Researcher: This site on a PadR family transcriptional regulator from Bacillaceae mixes greasy side chains with acidic ones and exposed backbone. How can a nanobody cover the former without stranding polar groups away from water?

The target is: MILANWQLTERILAKYQPLSETAFYILLSLMVQSSHGYGISKYVAELTDERIVLGSGTIYGTLNKMLKDGLVTVYADGERKKVYEITELGSSVFYREKARIKEVYDHSLTIGGDLS

The starting nanobody is: EVQLLESGGGEVQPGGSLRLSCAASGFRFSTGIMSWYRQAPGKQREWVSTIINEVPIEYAESVKGRFTISRDNAKNTLYLQMSSLRAEDTAVYYCATLRRTPRPGFVGIPKMYWGQGTLVTVKP

A model of the two together, with the target as the first chain:
Amino acid sequence: MILANWQLTERILAKYQPLSETAFYILLSLMVQSSHGYGISKYVAELTDERIVLGSGTIYGTLNKMLKDGLVTVYADGERKKVYEITELGSSVFYREKARIKEVYDHSLTIGGDLS
Amino acid sequence: EVQLLESGGGEVQPGGSLRLSCAASGFRFSTGIMSWYRQAPGKQREWVSTIINEVPIEYAESVKGRFTISRDNAKNTLYLQMSSLRAEDTAVYYCATLRRTPRPGFVGIPKMYWGQGTLVTVKP
């Protein structure tokens, strides 16, 4: 039985509900592997066949907000490069958005798939 | 295997102070959501405080201003500094972490993992 008070996490989750496309793909990248910002940009571009190419300002601006809100953490990888890692809260944000997208998609299926 | 081991409990006079520690292992501590809970005799376990990272911190109203939660990621240790202790703070204190399945890309049901607790007694 979960007896936890979710108020703090709910306040933070509300700031990230729904996720922007940028925030979603940054978290998706970090769900796969911890990375520095260039690595995140490269992963997202490859995943989307260059449809989404994230600039450094967008990535680091988003990562800094997520760091302050506890969605990611950061450590140095021996060369003064910052490596970002998703936290348990960040993972919860990602999976909540994934569930939301699934619900929306499932609702769209109730019309039998004929859209025109 | 997630393991949480609390220490630092004991007897104190009203107005006294104690520092609780929780040694954590079996998971990546630096990414974990960490909490303190307590359970007084005959009562339900109640939430005391949560720390998500270094910044997002929250306290139960009954302990605000008297208790301070902190973490040391290098030592895999969670702390609770308690001051201005009162008789109603007498309880077994539990370290806890909320986790989902550790596999990337899979959403598990959130599960609380608990330590065995450490007893804090504030004398009348």

Modeller: We can compare variants, building each on the best design so far and judging it against that design. The structures and the direction of every binding change come from computation, with no measurement to confirm them. Numbering is sequential along each chain, not an antibody scheme.

Researcher: What does Thr50 to Val in CDR2 do?

Modeller: It is expected to help, and is kept. The start has no reliable placement on the target, whereas this variant docks with Val50 against target Trp6. Trading a hydroxyl for a methyl may suit that ring.

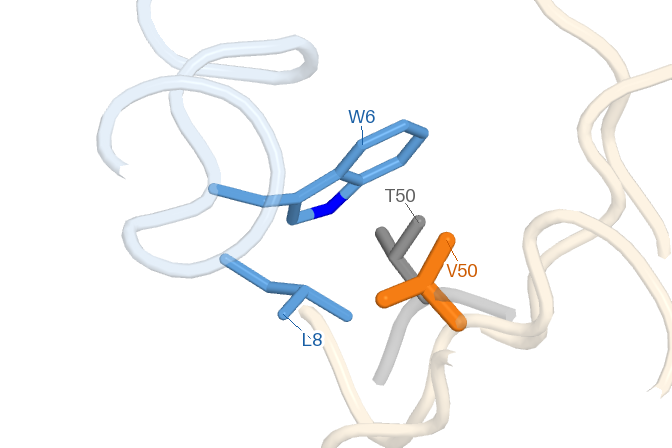
Thr50 to Val near target Trp6 and Leu8, with the old side chain gray, the new orange and target residues blue. These views use one predicted model apiece and draw its polar contacts as dashes; a bond that most other predictions lack is treated as absent in the text.

Researcher: And Arg28 to Tyr in CDR1, with Ile52 to Phe in CDR2?

Modeller: The predicted effect is strongly negative, so neither is kept. Arg28 forms a salt bridge with target Glu85, and Ile52 rests on target Leu8, Gly70 and Leu89, but the variant has no dependable pose. Losing the charge pair may matter, though the substitutions are not separated.

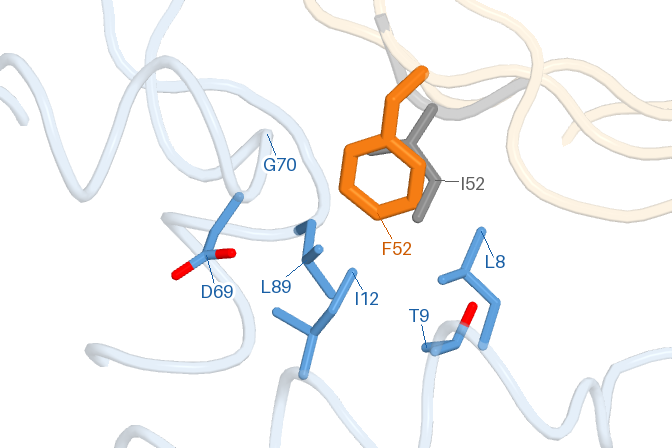
Ile52 to Phe, overlaid near target Leu8, Ile12, Gly70 and Leu89.

Researcher: What about Ser35 to Asp in CDR1 and Asn53 to Tyr in CDR2?

Modeller: This is expected to be a far weaker binder, with no convincing docking. Ser35 touches target Trp6, while Asn53 hydrogen-bonds to the backbone of target Leu67 and Val72. A buried charge, or a ring displacing those bonds, could be responsible.

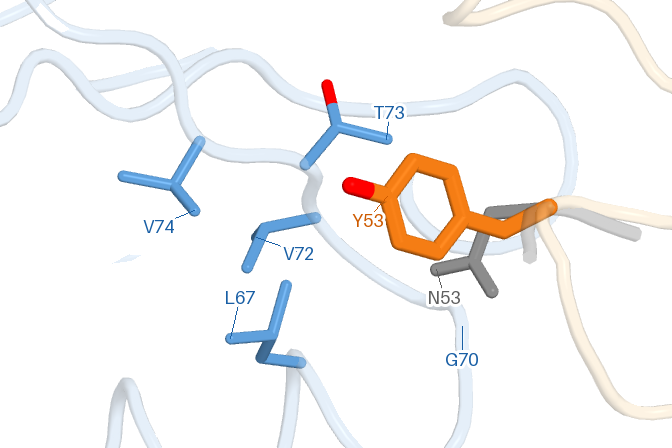
Asn53 to Tyr near target Leu67, Gly70 and Val72.

Researcher: Pro56 to Ser in CDR2, with Arg100 to Leu in CDR3?

Modeller: The predicted effect is positive, and both carry forward. Ser56 only grazes the target, where proline lay against Leu8, Asp69 and Gly70. Position 100 keeps its backbone hydrogen bond to target Glu88, but its packing shifts from target Ser92 and Tyr95 to Glu88 and Leu89. The leucine pairing plausibly contributes.

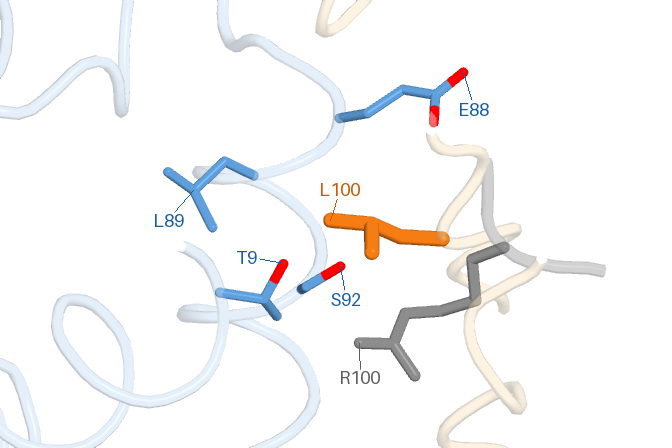
Arg100 to Leu, overlaid near target Thr9, Glu88, Leu89 and Ser92.

Researcher: How do Ser56 to Asp and, in CDR3, Arg99 to Tyr fare?

Modeller: They are expected to hurt badly, leaving no reliable pose. Arg99 gives up its salt bridge to target Glu88, and the lightly touching serine becomes an acid near target Asp69. Either change in charge could be costly.

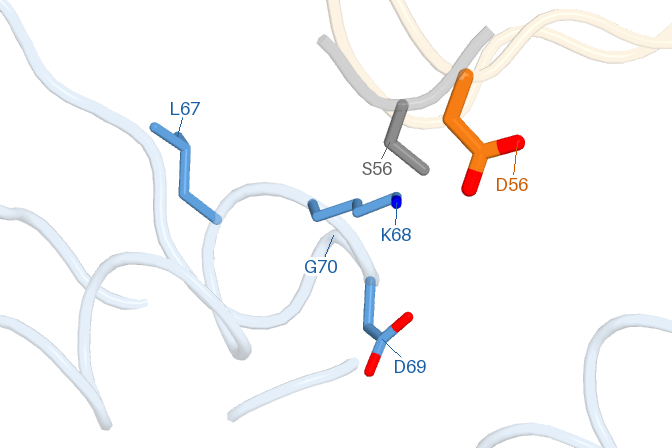
Ser56 to Asp beside target Leu67, Lys68, Asp69 and Gly70.

Researcher: Val55 to Leu in CDR2, with Pro104 to Leu in CDR3?

Modeller: This is expected to be a stronger binder, and becomes the best design so far. Valine touches target Leu67, and the longer Leu55 also reaches target Lys68. Leu104 largely loses proline's contact with target Tyr95, while binder Ile52 and Leu98 gain target Thr87 and Trp6, respectively. The added packing may outweigh the loss.

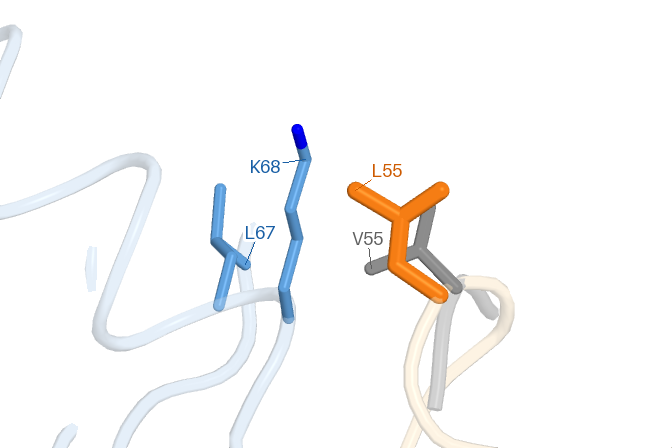
Val55 to Leu beside target Leu67 and Lys68.

Researcher: Take one substitution in each CDR: Thr31 to Leu, Ile52 to Phe and Pro102 to Val.

Modeller: Together they are expected to help, and all stay. Position 52 leaves target Gly70 and Thr87 for Leu8, Thr9, Ile12 and Leu89, a mostly hydrophobic patch that should suit a ring. Leu31 preserves threonine's packing against target Glu85 and Thr87 and its backbone bond to Glu88. Position 102 trades target Ser91 for Ser92, keeping Tyr95. No substitution earns sole credit, but phenylalanine is evidently acceptable here, with Arg28 intact.

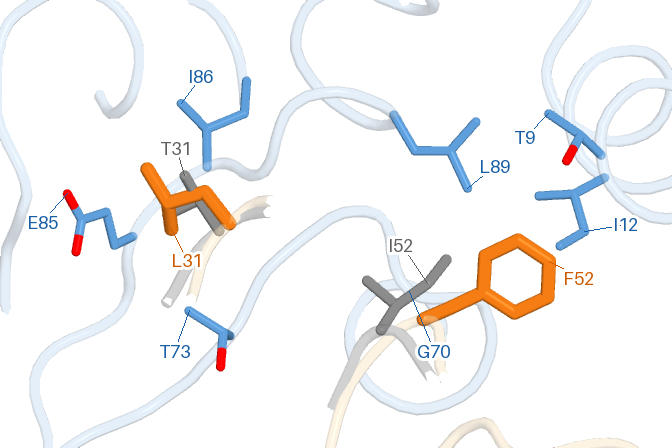
Thr31 to Leu and Ile52 to Phe among target Thr9, Ile12, Glu85 and Leu89.

Researcher: Ser56 to Ala, with Leu104 to Pro?

Modeller: The predicted effect is neutral, so neither is adopted. Ser56 by now hydrogen-bonds to the backbone of target Lys68, and alanine exchanges that for contact with target Asp69. Neither residue at 104 touches the target consistently.

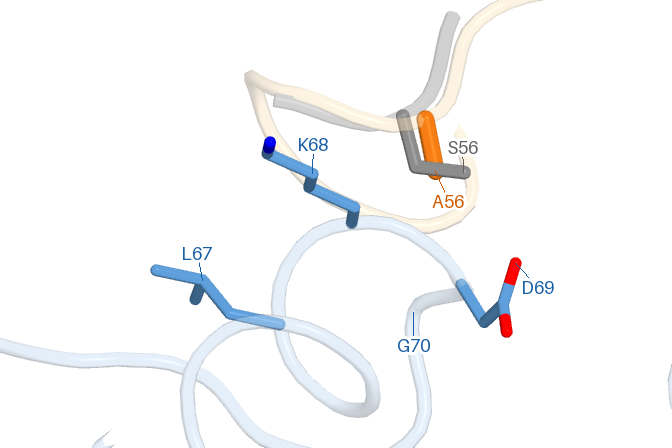
Ser56 to Ala near target Lys68 and Asp69.

Researcher: What does Ser56 to Asp do alone?

Modeller: It is expected to hurt greatly. The bond to target Lys68 disappears along with any trustworthy pose. Since alanine is tolerated without that bond, the likelier cause is a negative charge beside target Asp69 and nearby backbone carbonyls.

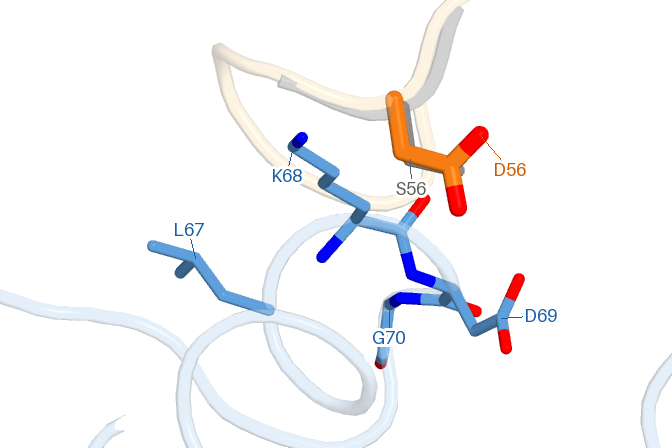
Ser56 to Asp, overlaid on the target stretch from Leu67 to Gly70.

Researcher: Leu31 to Lys, with Leu98 to Glu in CDR3?

Modeller: That is expected to be a weaker binder. Lys31 retains leucine's contacts, while Glu98 replaces packing against target Trp6 and Thr9 with hydrogen bonds to Asn5 and Thr9. Binder Arg99 also stops packing against target Glu88. These contacts do not establish which substitution hurts.

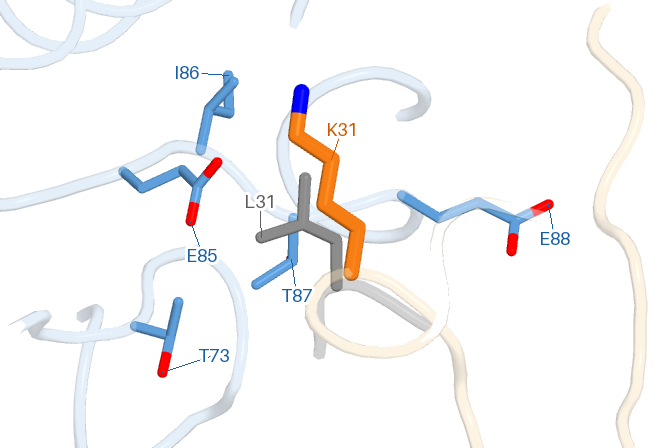
Leu31 to Lys near target Glu85, Thr87 and Glu88.

Researcher: How about Arg28 to Lys and Leu98 to Pro?

Modeller: Little change is predicted, and they are set aside. The salt bridge to target Glu85 fades, as does position 98's packing against target Trp6 and Thr9. New contacts from framework Tyr37 and Trp47 to target Asn5 may compensate.

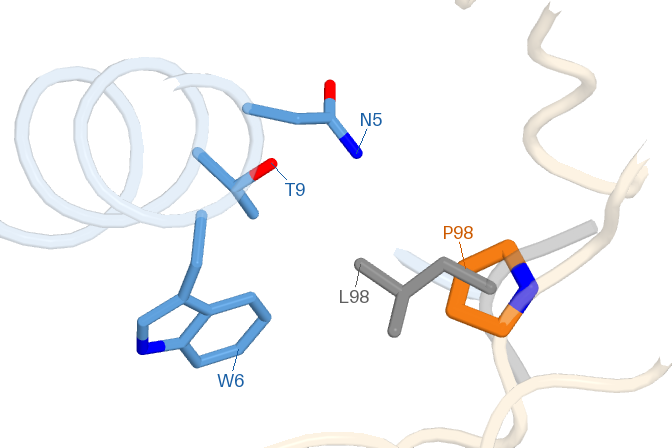
Leu98 to Pro near target Asn5, Trp6 and Thr9.

Researcher: Ser56 to Tyr and Leu104 to Tyr?

Modeller: Expected binding is about the same, so neither stays. Tyr56 gives up the bond to target Lys68 but lies against target Ile12 and Asp69, suggesting room for uncharged bulk. Position 104 still makes no lasting contact.

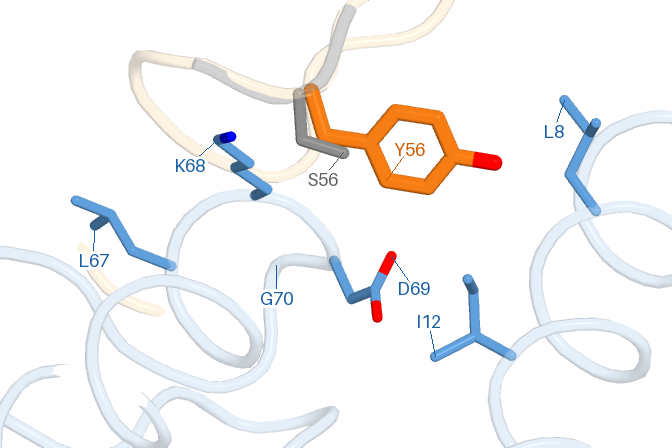
Ser56 to Tyr near target Ile12, Lys68 and Asp69.

Researcher: Leu55 to Ile, paired with Leu98 to Glu?

Modeller: The predicted effect is negligible, and the best design so far stands. Ile55 keeps target Leu67 and adds Lys68, which leucine no longer reaches. Glu98 again swaps packing for hydrogen bonds to target Asn5 and Thr9. That casts suspicion on Lys31 in the earlier pair, unless Ile55 offsets a cost here.

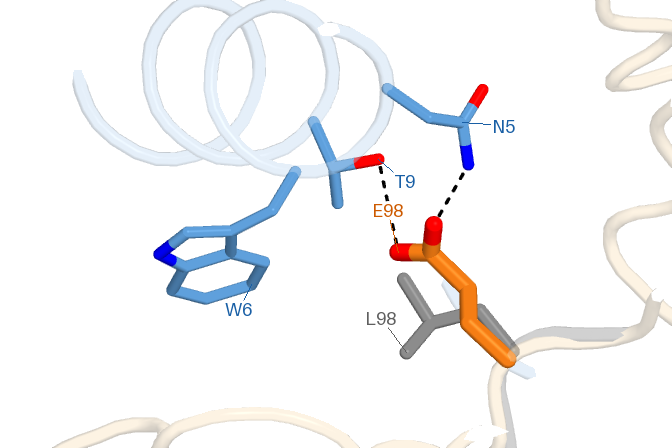
Leu98 to Glu near target Asn5, Trp6 and Thr9.

Researcher: What happens with Val50 to Thr?

Modeller: Restoring threonine is expected to help, and it is kept. Both residues now touch target Asn5 rather than Trp6, and that asparagine gains a hydrogen bond from binder Tyr37 and packing from binder Met112. A more polar neighbor may explain the reversed preference.

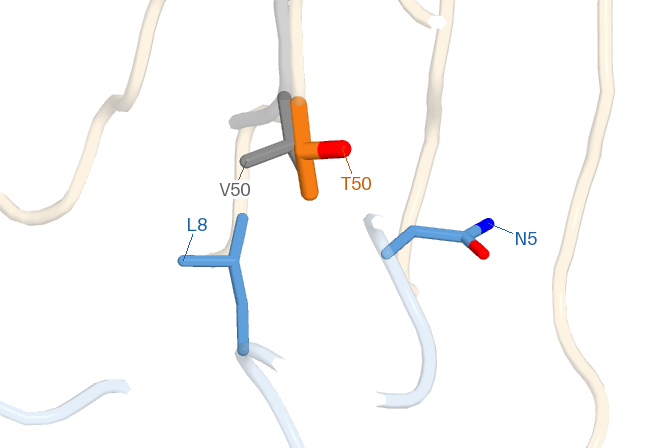
Val50 to Thr beside target Asn5 and Leu8.

Researcher: Leu31 to Thr, Phe52 to Ile and, in CDR3, Met112 to Glu?

Modeller: This is expected to be a much weaker binder. Thr31 holds the same contacts, but Ile52 withdraws from the hydrophobic patch to target Gly70 and Thr87. Glu112 hydrogen-bonds to target Asn5 instead of packing against Leu3 and Asn5. Lost nonpolar contact is a plausible cause.

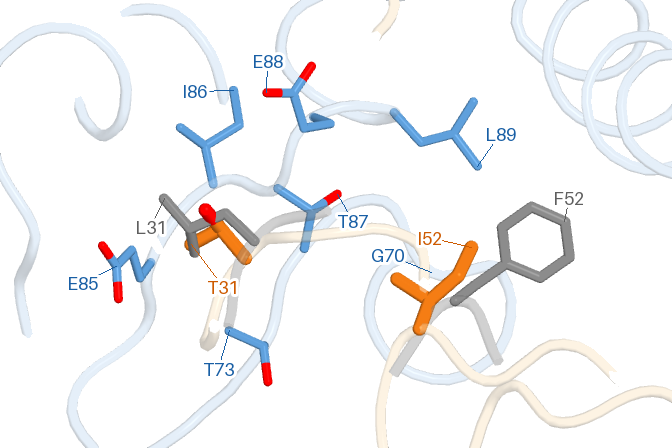
Leu31 to Thr and Phe52 to Ile near target Gly70, Glu85, Thr87 and Leu89.

Researcher: And Leu31 to Ser, Phe52 to Leu and Met112 to Phe?

Modeller: The predicted effect is sharply negative. Ser31 retains only target Thr87, losing Glu85 and the backbone bond to Glu88. Leu52 merely brushes target Ile12 and Asp69, and Phe112 exchanges target Leu3 for Ile2. Both of these triple variants vacate the ring's patch, although neither isolates its contribution.

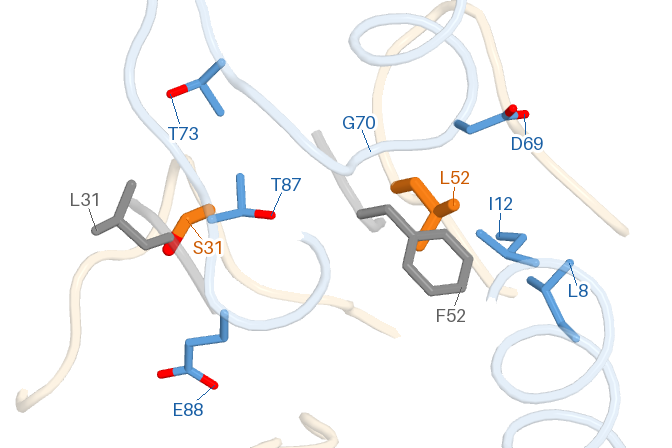
Phe52 to Leu and Leu31 to Ser near target Ile12, Asp69, Thr87 and Glu88.

Researcher: Which design is best overall?

Modeller: The one carrying Leu31, Phe52, Leu55, Ser56, Leu100, Val102 and Leu104, with Thr50 restored. Its modelled interface is confident, and it is expected to be a far stronger binder than the start.

Its sequence is: EVQLLESGGGEVQPGGSLRLSCAASGFRFSLGIMSWYRQAPGKQREWVSTIFNELSIEYAESVKGRFTISRDNAKNTLYLQMSSLRAEDTAVYYCATLRLTVRLGFVGIPKMYWGQGTLVTVKP

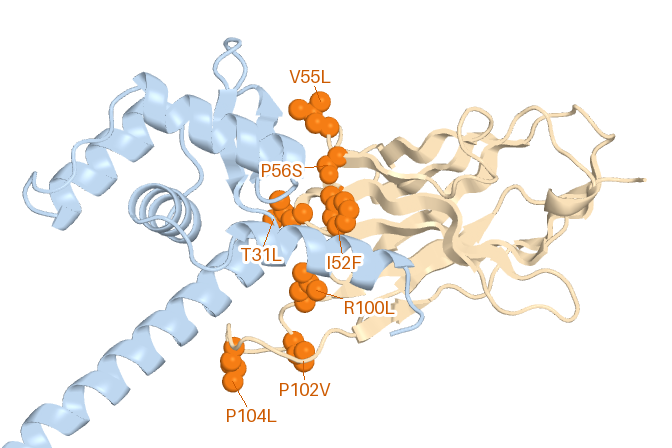
The whole complex, with the target pale blue, the binder pale orange and side chains differing from the start as orange spheres.

Researcher: So what does this target want from a binder?

Modeller: The predictions favor hydrophobic packing edged by polar contacts. Aromatic Phe52 covers target Leu8, Ile12 and Leu89, aliphatic Leu100 spans target Trp6 and Leu89, and Leu55 and Met112 meet target Leu67 and Leu3, respectively. Leu31 and the small amide Asn53 bond to target backbone, while Arg28 and Arg99 pair with target Glu85 and Glu88. Hydroxyl-bearing Ser35, Tyr37 and Thr50 surround target Asn5.

Binder positions 98 and 104 appear more forgiving, and 56 accepts uncharged side chains of varied size. The clearest thing to avoid is aspartate at 56. With less certainty, because the substitutions come in groups, the predictions also disfavor shrinking Phe52, adding charge at 31, 35 or 112, and putting tyrosine at 28, 53 or 99.